Client: The target is a glutaredoxin from Halanaerobium, and the binder is a nanobody. What site does it cover?

Target sequence: MSLIGKIKNMINQKKIIYSSEVCSDCQLAEKFFKNNKIDIEIKHIENQENRKELKKRHGKVLVPTIILGNDKFIGFEQNKDMIKKKLNL

Starting nanobody: QVQLVETGGGSVQAGDSLTLSCAASERLSSSSDVGWYRQVPGKEREPVAALFASFGTTNYADSVEGRFTISRDNAKNTMYLRMSSLKPEDTAVYYCAAVHVSRDGYYRFYWGQGTQVTVSS

Predicted starting complex, target first:
């Protein structure tokens, strides 16, 4: 596998959720990932570095923001069907 | 843009009660989630209480459960944290927070400026 192919594989396996303890849609998303045994990095925006990172992407702190490989979903319930499809569920 | 302003902080003795208020500059939707955080210098803000509007439930940190009560008055656009049986370890800056759905359909997270609560032994 080429170096470029290795980098593409790492990007395609990237799973991150920017989440908040005070966010019902975030709690639904985290529960969904846990129940389906999806290995996803949870970045709580209560942490300043996570909040800064998220704000750079949108100028605002939008929760949940879900990264699945090259796809980005803002909001969980409104994107649930597409998230399921992306995850082959 | 929503602004949240906390009031009601102050210095009290251990065992006392104190109620914090949080006024929002714009009407929050009834589906907005609201919460309270606290921060001790040198540490990250930690969640204390949350009111999940869409679930109709509340959640509390273990350290405050049974002593603190979150509530909101949608007509006054105000959120509250009633704190009883206060302990020195409750000393912190308290921040209210909201996750507000705007007209564009996105949930935005806001915090207030904070109010100091100091509990002496």
């Amino acid at each position: 596998m080429s170096l470029i192919g290795k980098i593409k594989n790492m990007i395609n396996q990237k799973k991150i959720i920017y989440s908040s303890e005070v966010c019902s849609d975030c709690q639904l998303a985290e529960k969904f990932f846990k129940n389906n045994k999806i290995d996803i990095e949870i970045k709580h925006i209560e942490n300043q570095e996570n909040r800064k990172e998220l704000k750079k992407r949108h100028g605002k702190v939008l929760v949940p923001t879900i990264i699945l490989g090259n796809d980005k979903f803002i909001g969980f319930e409104q994107n649930k069907d597409m998230i399921k499809k992306k995850l082959n569920l | 843009q929503v602004q949240l302003v906390e009031t009601g902080g102050g210095s009290v003795q251990a065992g006392d009660s104190l109620t914090l208020s949080c006024a929002a500059s714009e009407r929050l939707s009834s589906s907005s989630d609201v919460g309270w955080y606290r921060q001790v210098p040198g540490k990250e803000r930690e969640p204390v209480a949350a009111l999940f509007a869409s679930f109709g439930t509340t959640n509390y940190a273990d350290s405050v459960e049974g002593r603190f009560t979150i509530s909101r008055d949608n007509a006054k656009n105000t959120m509250y944290l009633r704190m009883s049986s206060l302990k020195p370890e409750d000393t912190a800056v308290y921040y209210c927070a909201a996750v507000h759905v705007s007209r564009d359909g996105y949930y935005r997270f806001y915090w207030g400026q904070g109010t100091q609560v100091t509990v002496s032994s």

Consultant: With each chain numbered sequentially, the site takes in the target's S20 to C23 loop, the helix beginning at S24, and the V61 to V63 strand. The nanobody's CDR1 and CDR2 meet the loop and helix, while CDR3 runs along the strand. All structures and binding effects here come from computation, not measurement.

Client: What does V99M in CDR3 do?

Consultant: Predicted binding is far weaker. The binder's V99 rests against the target's C23 and V63, whereas the methionine variant has no reliable bound structure. A long, flexible side chain may suit this spot poorly.

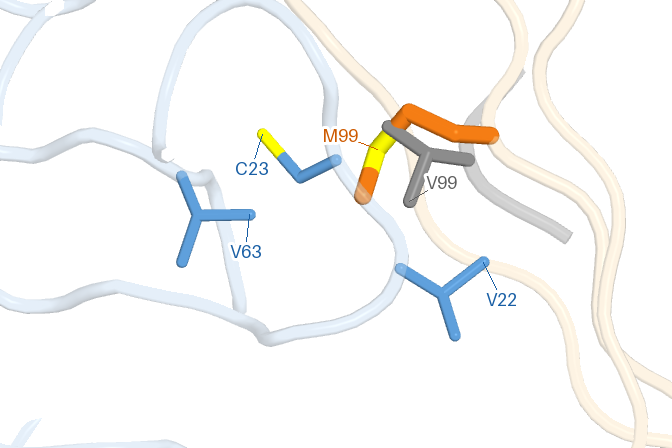
V99M is shown with the old side chain gray, the new one orange, and target residues V22, C23 and V63 blue. Here and below, any dashes link polar atoms that lie close in one sampled model; a bond that most other predictions lack is treated as absent in the text.

Client: What about D33N+F52R?

Consultant: Computed binding drops sharply. D33 in CDR1 hydrogen-bonds to both the backbone and side chain of the target's S24, and F52 in CDR2 covers target residues E21 to S24 and Q27. The variant gives up a negative charge and an aromatic ring together, and cannot be placed with confidence.

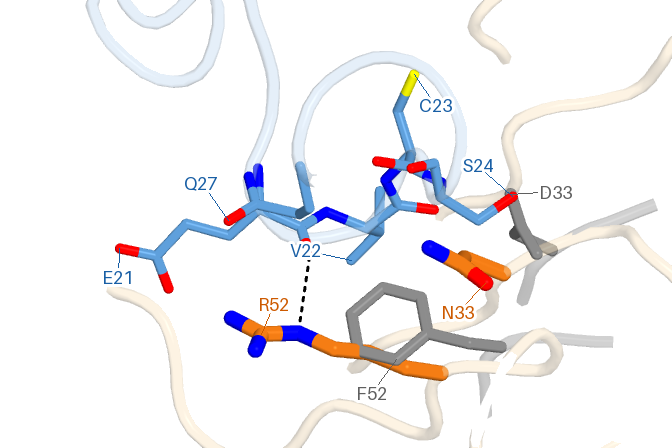
D33N+F52R is shown beside target residues E21 to S24 and Q27.

Client: And V99Y+R108L, both in CDR3?

Consultant: Predicted affinity is about the same, so the starting design remains the incumbent, the best so far. Tyrosine keeps valine's contacts with the target's C23 and V63, so size alone cannot explain the methionine result. Leucine removes a positive charge near the target's K60, but the binder's Y107 loses its backbone hydrogen bond to V63. Gains and losses may cancel.

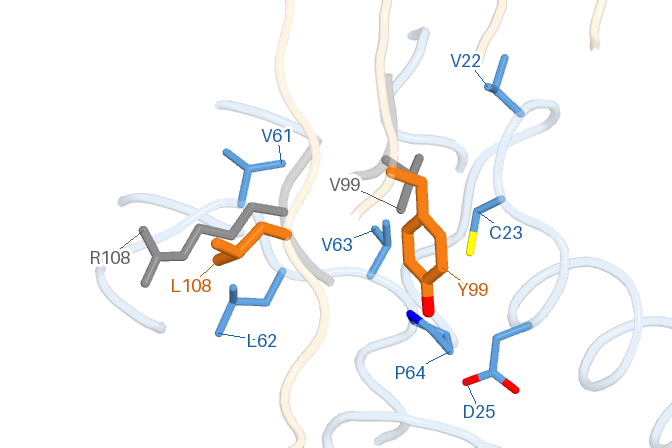
V99Y+R108L is shown with target residues including C23, D25, L62 and V63.

Client: How does F52Y+S54L in CDR2 fare?

Consultant: Predicted binding is stronger, and this becomes the incumbent. Y52 keeps most of the ring's packing and adds a hydrogen bond to the target's E21 backbone. L54 trades serine's hydrogen bond with the target's S24 for packing against S24 and L28 on the helix. Either substitution could supply the gain.

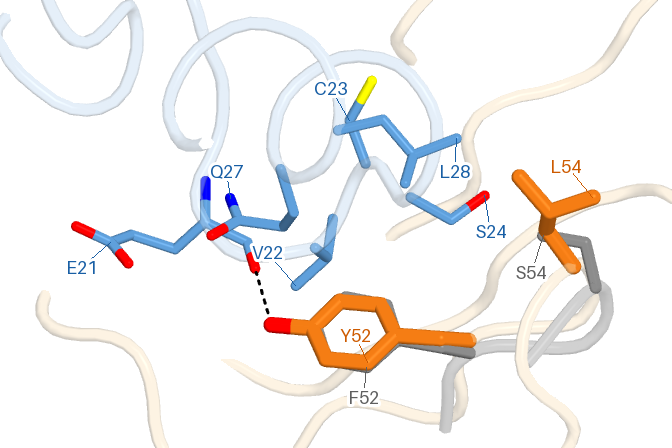
F52Y+S54L is shown against target residues E21 to S24, Q27 and L28.

Client: What happens with G35T+F55I?

Consultant: Predicted affinity decreases greatly. G35 in CDR1 only grazes the target's V22, while F55 in CDR2 lies on the target's S24, Q27 and L28. Threonine might crowd a space that glycine leaves open, but there is no dependable model of the complex to show it.

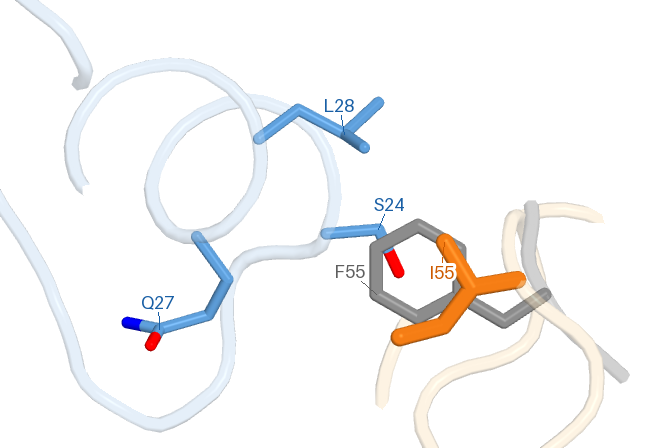
F55I is shown near target residues S24, Q27 and L28.

Client: And D33T+Y106S?

Consultant: Computed binding goes down steeply. Threonine removes the carboxylate that engages the target's S24, and serine removes a CDR3 ring that touches the target's L62 and I74. The variant's placement is uncertain, and either loss could be responsible.

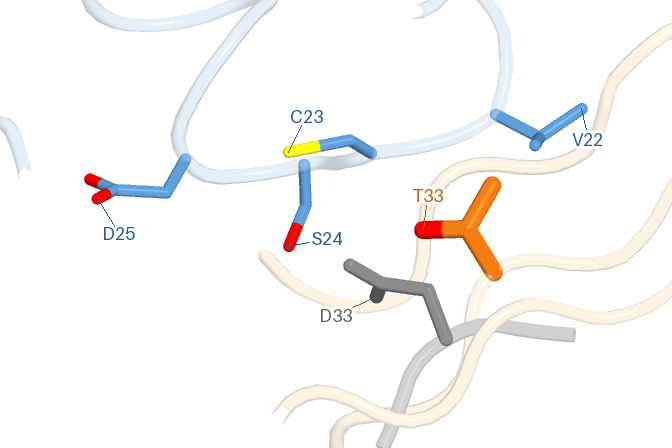
D33T is shown beside target residues V22 to D25.

Client: What does V99A+F109Y do in CDR3?

Consultant: It weakens predicted binding. Alanine scarcely reaches the target's V22 and C23 and no longer meets V63. Y109 gains a hydrogen bond to the target's S20, but the backbone bonds from binder positions 107 and 109 to the target's V63 and V61 disappear. The looser strand pairing may outweigh the new bond.

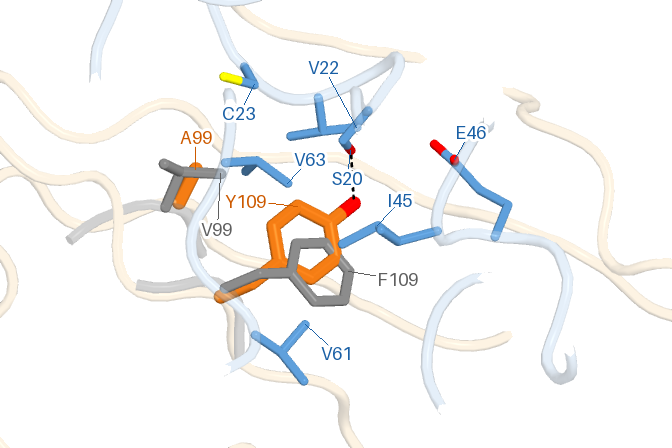
V99A+F109Y is shown with target residues including S20, V22, I45, V61 and V63.

Client: How about D33S+F109W?

Consultant: Predicted binding is much weaker, with no convincing bound arrangement. Serine is shorter than aspartate and offers the target's S24 no charge. Tryptophan may also be too large for the place F109 occupies against the target's S20, V22 and I45, though the effects cannot be separated.

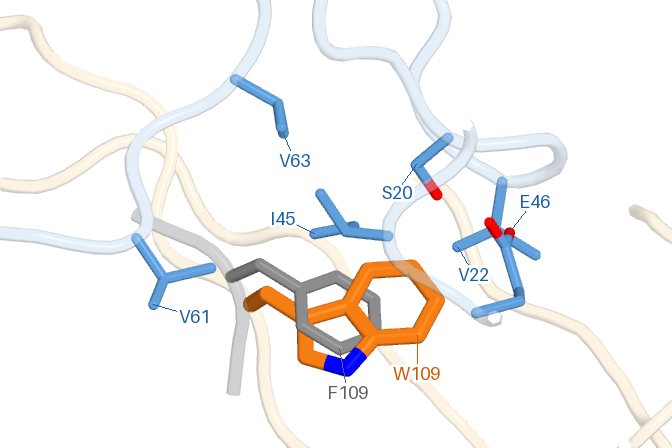
F109W is shown among target residues including S20, V22, I45 and V61.

Client: What about R108L alone?

Consultant: Predicted affinity increases, and the substitution is carried forward. Arginine puts a positive charge beside the target's K60, whereas leucine packs against both K60 and L62. Lysine has a long hydrocarbon stem, so the likely benefit is replacing repulsion with nonpolar contact.

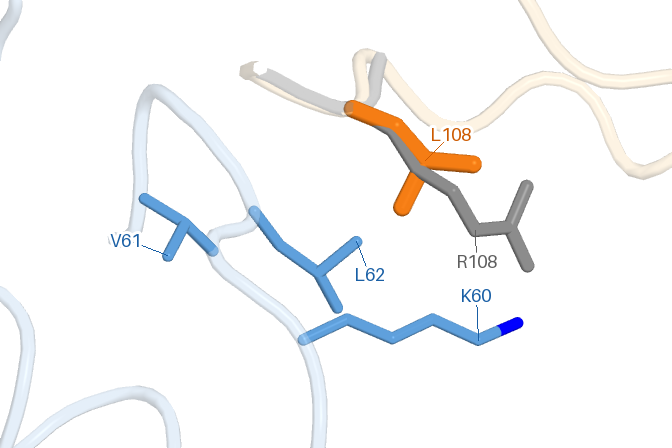
R108L is shown beside target residues K60, V61 and L62.

Client: And Y52Q?

Consultant: Computed binding goes down. Tyrosine bonds to the target's E21 backbone and spreads across V22, C23, S24 and Q27. Glutamine bonds to the V22 backbone instead, but retains packing only with S24. A hydrogen bond apparently cannot stand in for the broad face of a ring.

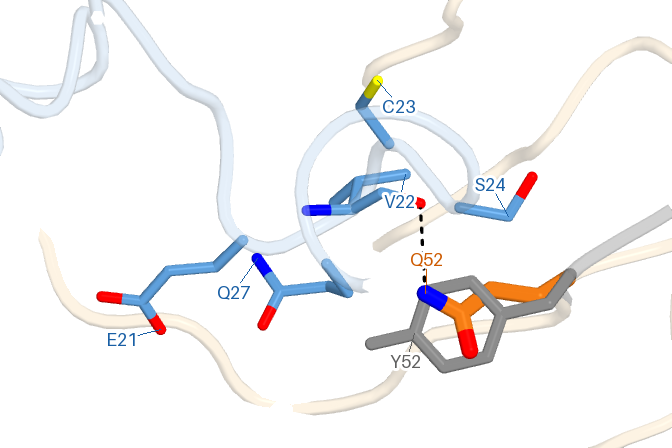
Y52Q is shown against target residues E21 to S24 and Q27.

Client: What comes of Y52W+Y107S?

Consultant: Computed binding goes up, and both substitutions join the incumbent. Tryptophan, also an aromatic hydrogen-bond donor, keeps the bond to the target's E21 backbone and covers V22, S24 and Q27. S107 gives up tyrosine's contact with the target's D25 but preserves the backbone bond to V63, which needs no large side chain. The binder's L54 also gains a backbone hydrogen bond to the target's S24.

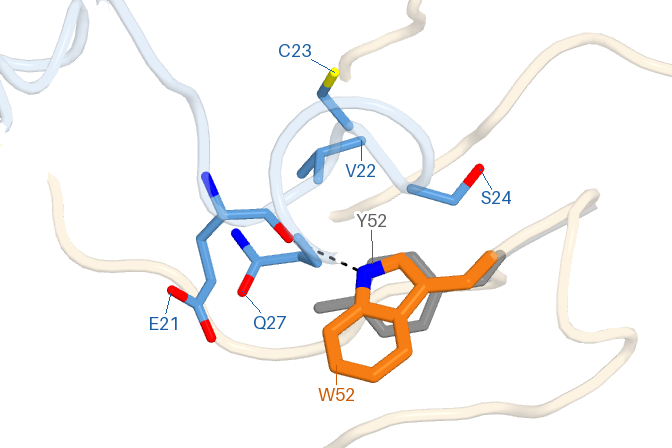
Y52W is shown with target residues E21 to S24 and Q27.

Client: How does F55I+Y106E compare?

Consultant: Predicted binding is stronger, making this the incumbent. I55 stays on the target's S24 and L28, though it loses Q27. Position 106 leaves the target's I74 to form a salt bridge with K60 and rest on L62. That charge pairing is a plausible source of the gain, but is not isolated. Isoleucine's acceptance here also casts suspicion on G35T in the earlier pair.

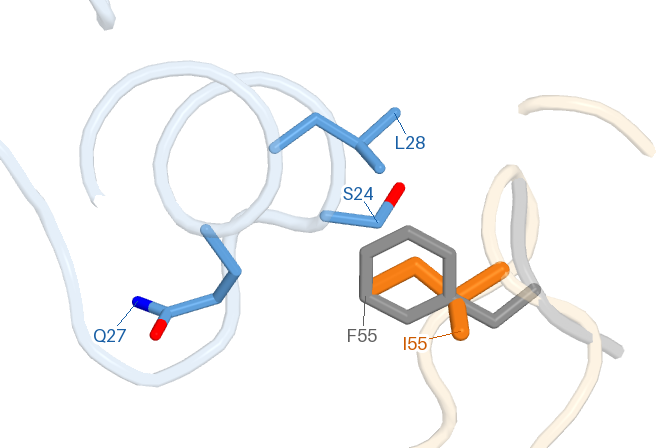
F55I is shown beside target residues S24, Q27 and L28.

Client: What about W52L+N59D in CDR2?

Consultant: Predicted affinity decreases. Leucine still touches the target's V22 and S24, but loses Q27 and the hydrogen bond to E21. The binder's N59 only brushes E21, and D59 makes no lasting contact. Losing the ring seems the likelier cause, although an acid near the target's E21 could contribute.

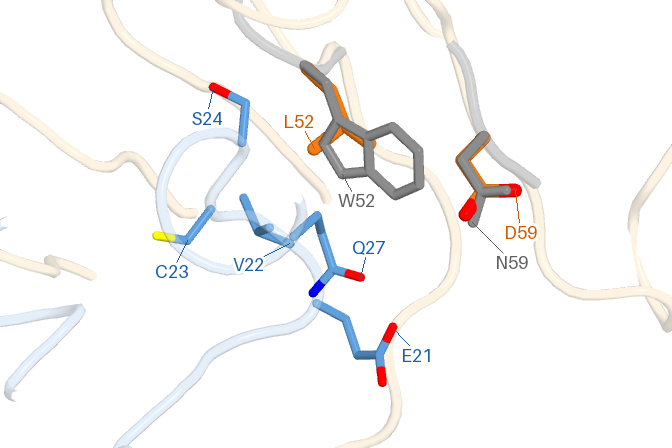
W52L+N59D is shown near target residues E21 to S24 and Q27.

Client: Does G105R in CDR3 change anything?

Consultant: Computed binding is essentially unchanged, so the incumbent stays. Glycine hardly meets the target's Q78, while arginine hydrogen-bonds to it through both backbone and side chain. The added bonds may only repay the cost of displacing water and ordering a flexible residue.

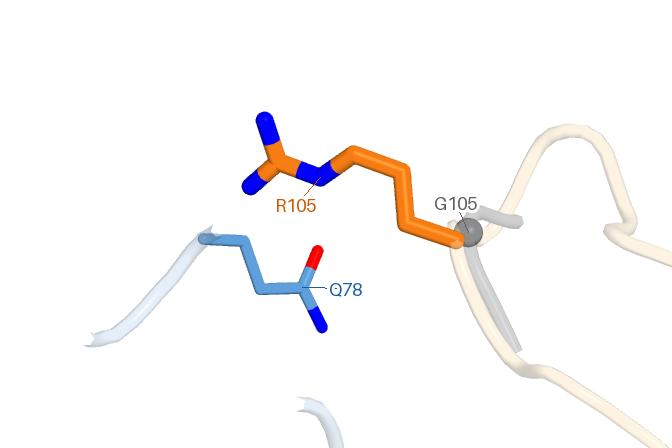
G105R is shown with target residue Q78.

Client: And L108V+F109L?

Consultant: Predicted binding weakens. L108 spans the target's K60, V61 and L62, but valine reaches only K60. L109 keeps the backbone bond to the target's V61 while losing phenylalanine's contacts with S20 and V22. Both replacements are hydrophobic, which suggests that reach matters here too.

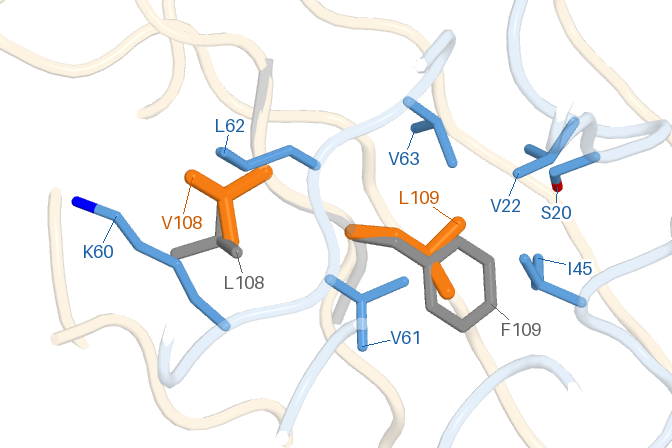
L108V+F109L is shown with target residues including S20, V22, I45 and K60 to L62.

Client: What is the effect of L54P+V99I?

Consultant: There is a large decrease in predicted affinity. L54 lies against the target's S24, D25 and L28 and bonds to S24 through its backbone. Proline, which has no backbone NH, loses all of this, and the neighbouring I55 also leaves the helix. I99 keeps the target's V22 and C23 but loses V63. Distortion of CDR2 may be the main cost.

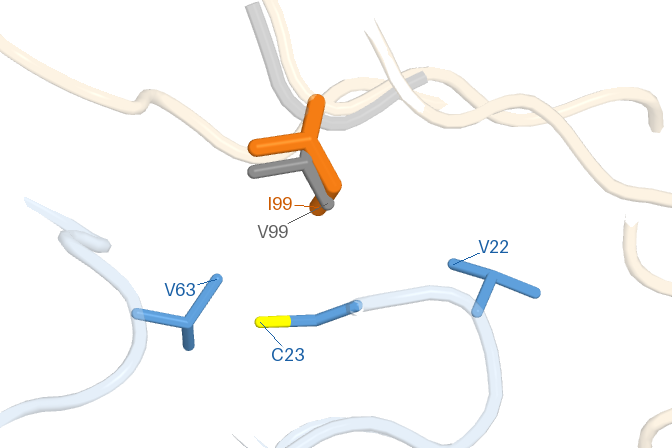
V99I is shown beside target residues V22, C23 and V63.

Client: How about D33Y+I55E?

Consultant: Computed binding falls a long way, and no trustworthy complex emerges. A bulky ring replaces the aspartate that holds the target's S24, and a charge replaces the isoleucine against the target's nonpolar L28. Either could disrupt the fit to the helix.

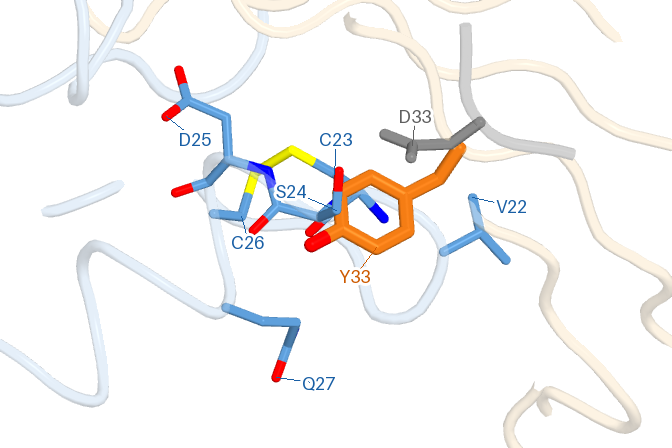
D33Y, laid onto the earlier design's pose, is shown with target residues V22 to Q27.

Client: What if W52Y restores the tyrosine?

Consultant: Predicted binding is weaker. Tyrosine keeps the bond to the target's E21 backbone and even adds contact with C23, while the binder's D33 loses contact with the target's V22. This single substitution shows that tryptophan is favored in this background, though the contacts do not clearly explain why.

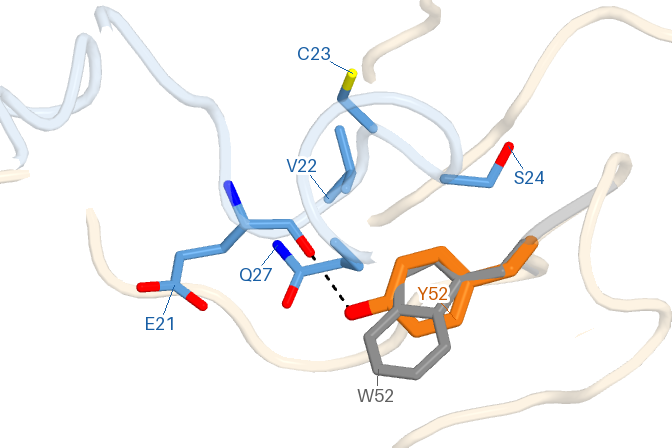
W52Y is shown against target residues E21 to S24 and Q27.

Client: And I55R+S107E?

Consultant: Predicted affinity decreases sharply. Arginine loses isoleucine's hold on the target's S24 and L28 and finds no stable partner. E107 retains the backbone bond to the target's V63 but brings a negative charge up against D25. Lost packing and repulsion may both contribute.

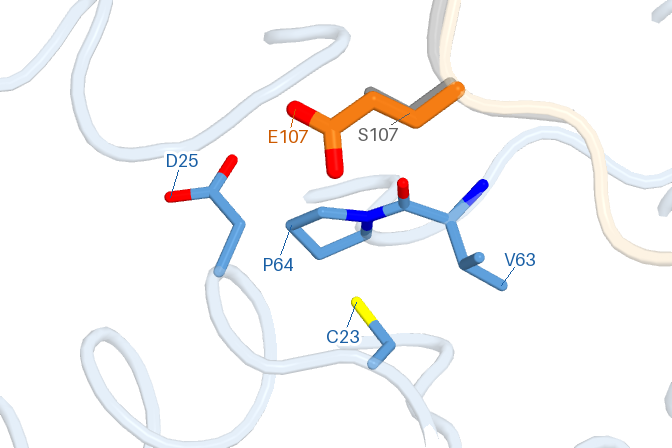
S107E is shown near target residues C23, D25, V63 and P64.

Client: Which design is best overall?

Consultant: It is the incumbent carrying F52W+S54L+F55I+Y106E+Y107S+R108L. Its predicted binding is far stronger than that of the starting design, and its interface is modelled with confidence.

Final sequence: QVQLVETGGGSVQAGDSLTLSCAASERLSSSSDVGWYRQVPGKEREPVAALWALIGTTNYADSVEGRFTISRDNAKNTMYLRMSSLKPEDTAVYYCAAVHVSRDGESLFYWGQGTQVTVSS

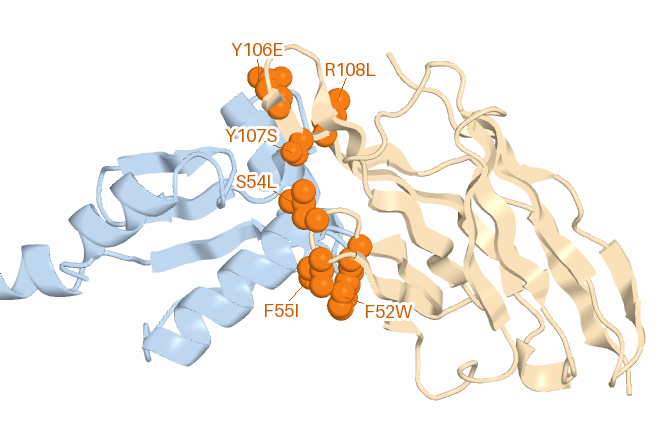
The whole final complex is shown with the target pale blue, the binder pale orange, and side chains that differ from the start as orange spheres.

Client: So what does this target want from a binder?

Consultant: At the target's loop and helix, the predictions favor aspartate at binder position 33 to hydrogen-bond with S24, although every replacement of it comes paired with another substitution. Binder position 52 does best with an aromatic hydrogen-bond donor, especially tryptophan, and positions 54 and 55 with nonpolar side chains against the target's L28.

Along the strand, they favor backbone pairing from binder positions 107 and 109, with serine sufficient at 107 and phenylalanine at 109 reaching across to the target's loop. Valine suits binder position 99, bridging loop and strand. Beside the target's K60, leucine is preferred to arginine at 108, and glutamate at 106 offers a complementary charge.

The predictions argue against like charges beside the target's K60 or D25. With less certainty, since these come from paired substitutions, they also discourage proline at binder position 54, charges at 55, threonine at 35 and smaller side chains at 108 and 109. An extra hydrogen bond does not by itself raise computed binding, so the favored designs keep their packing and backbone pairing as well.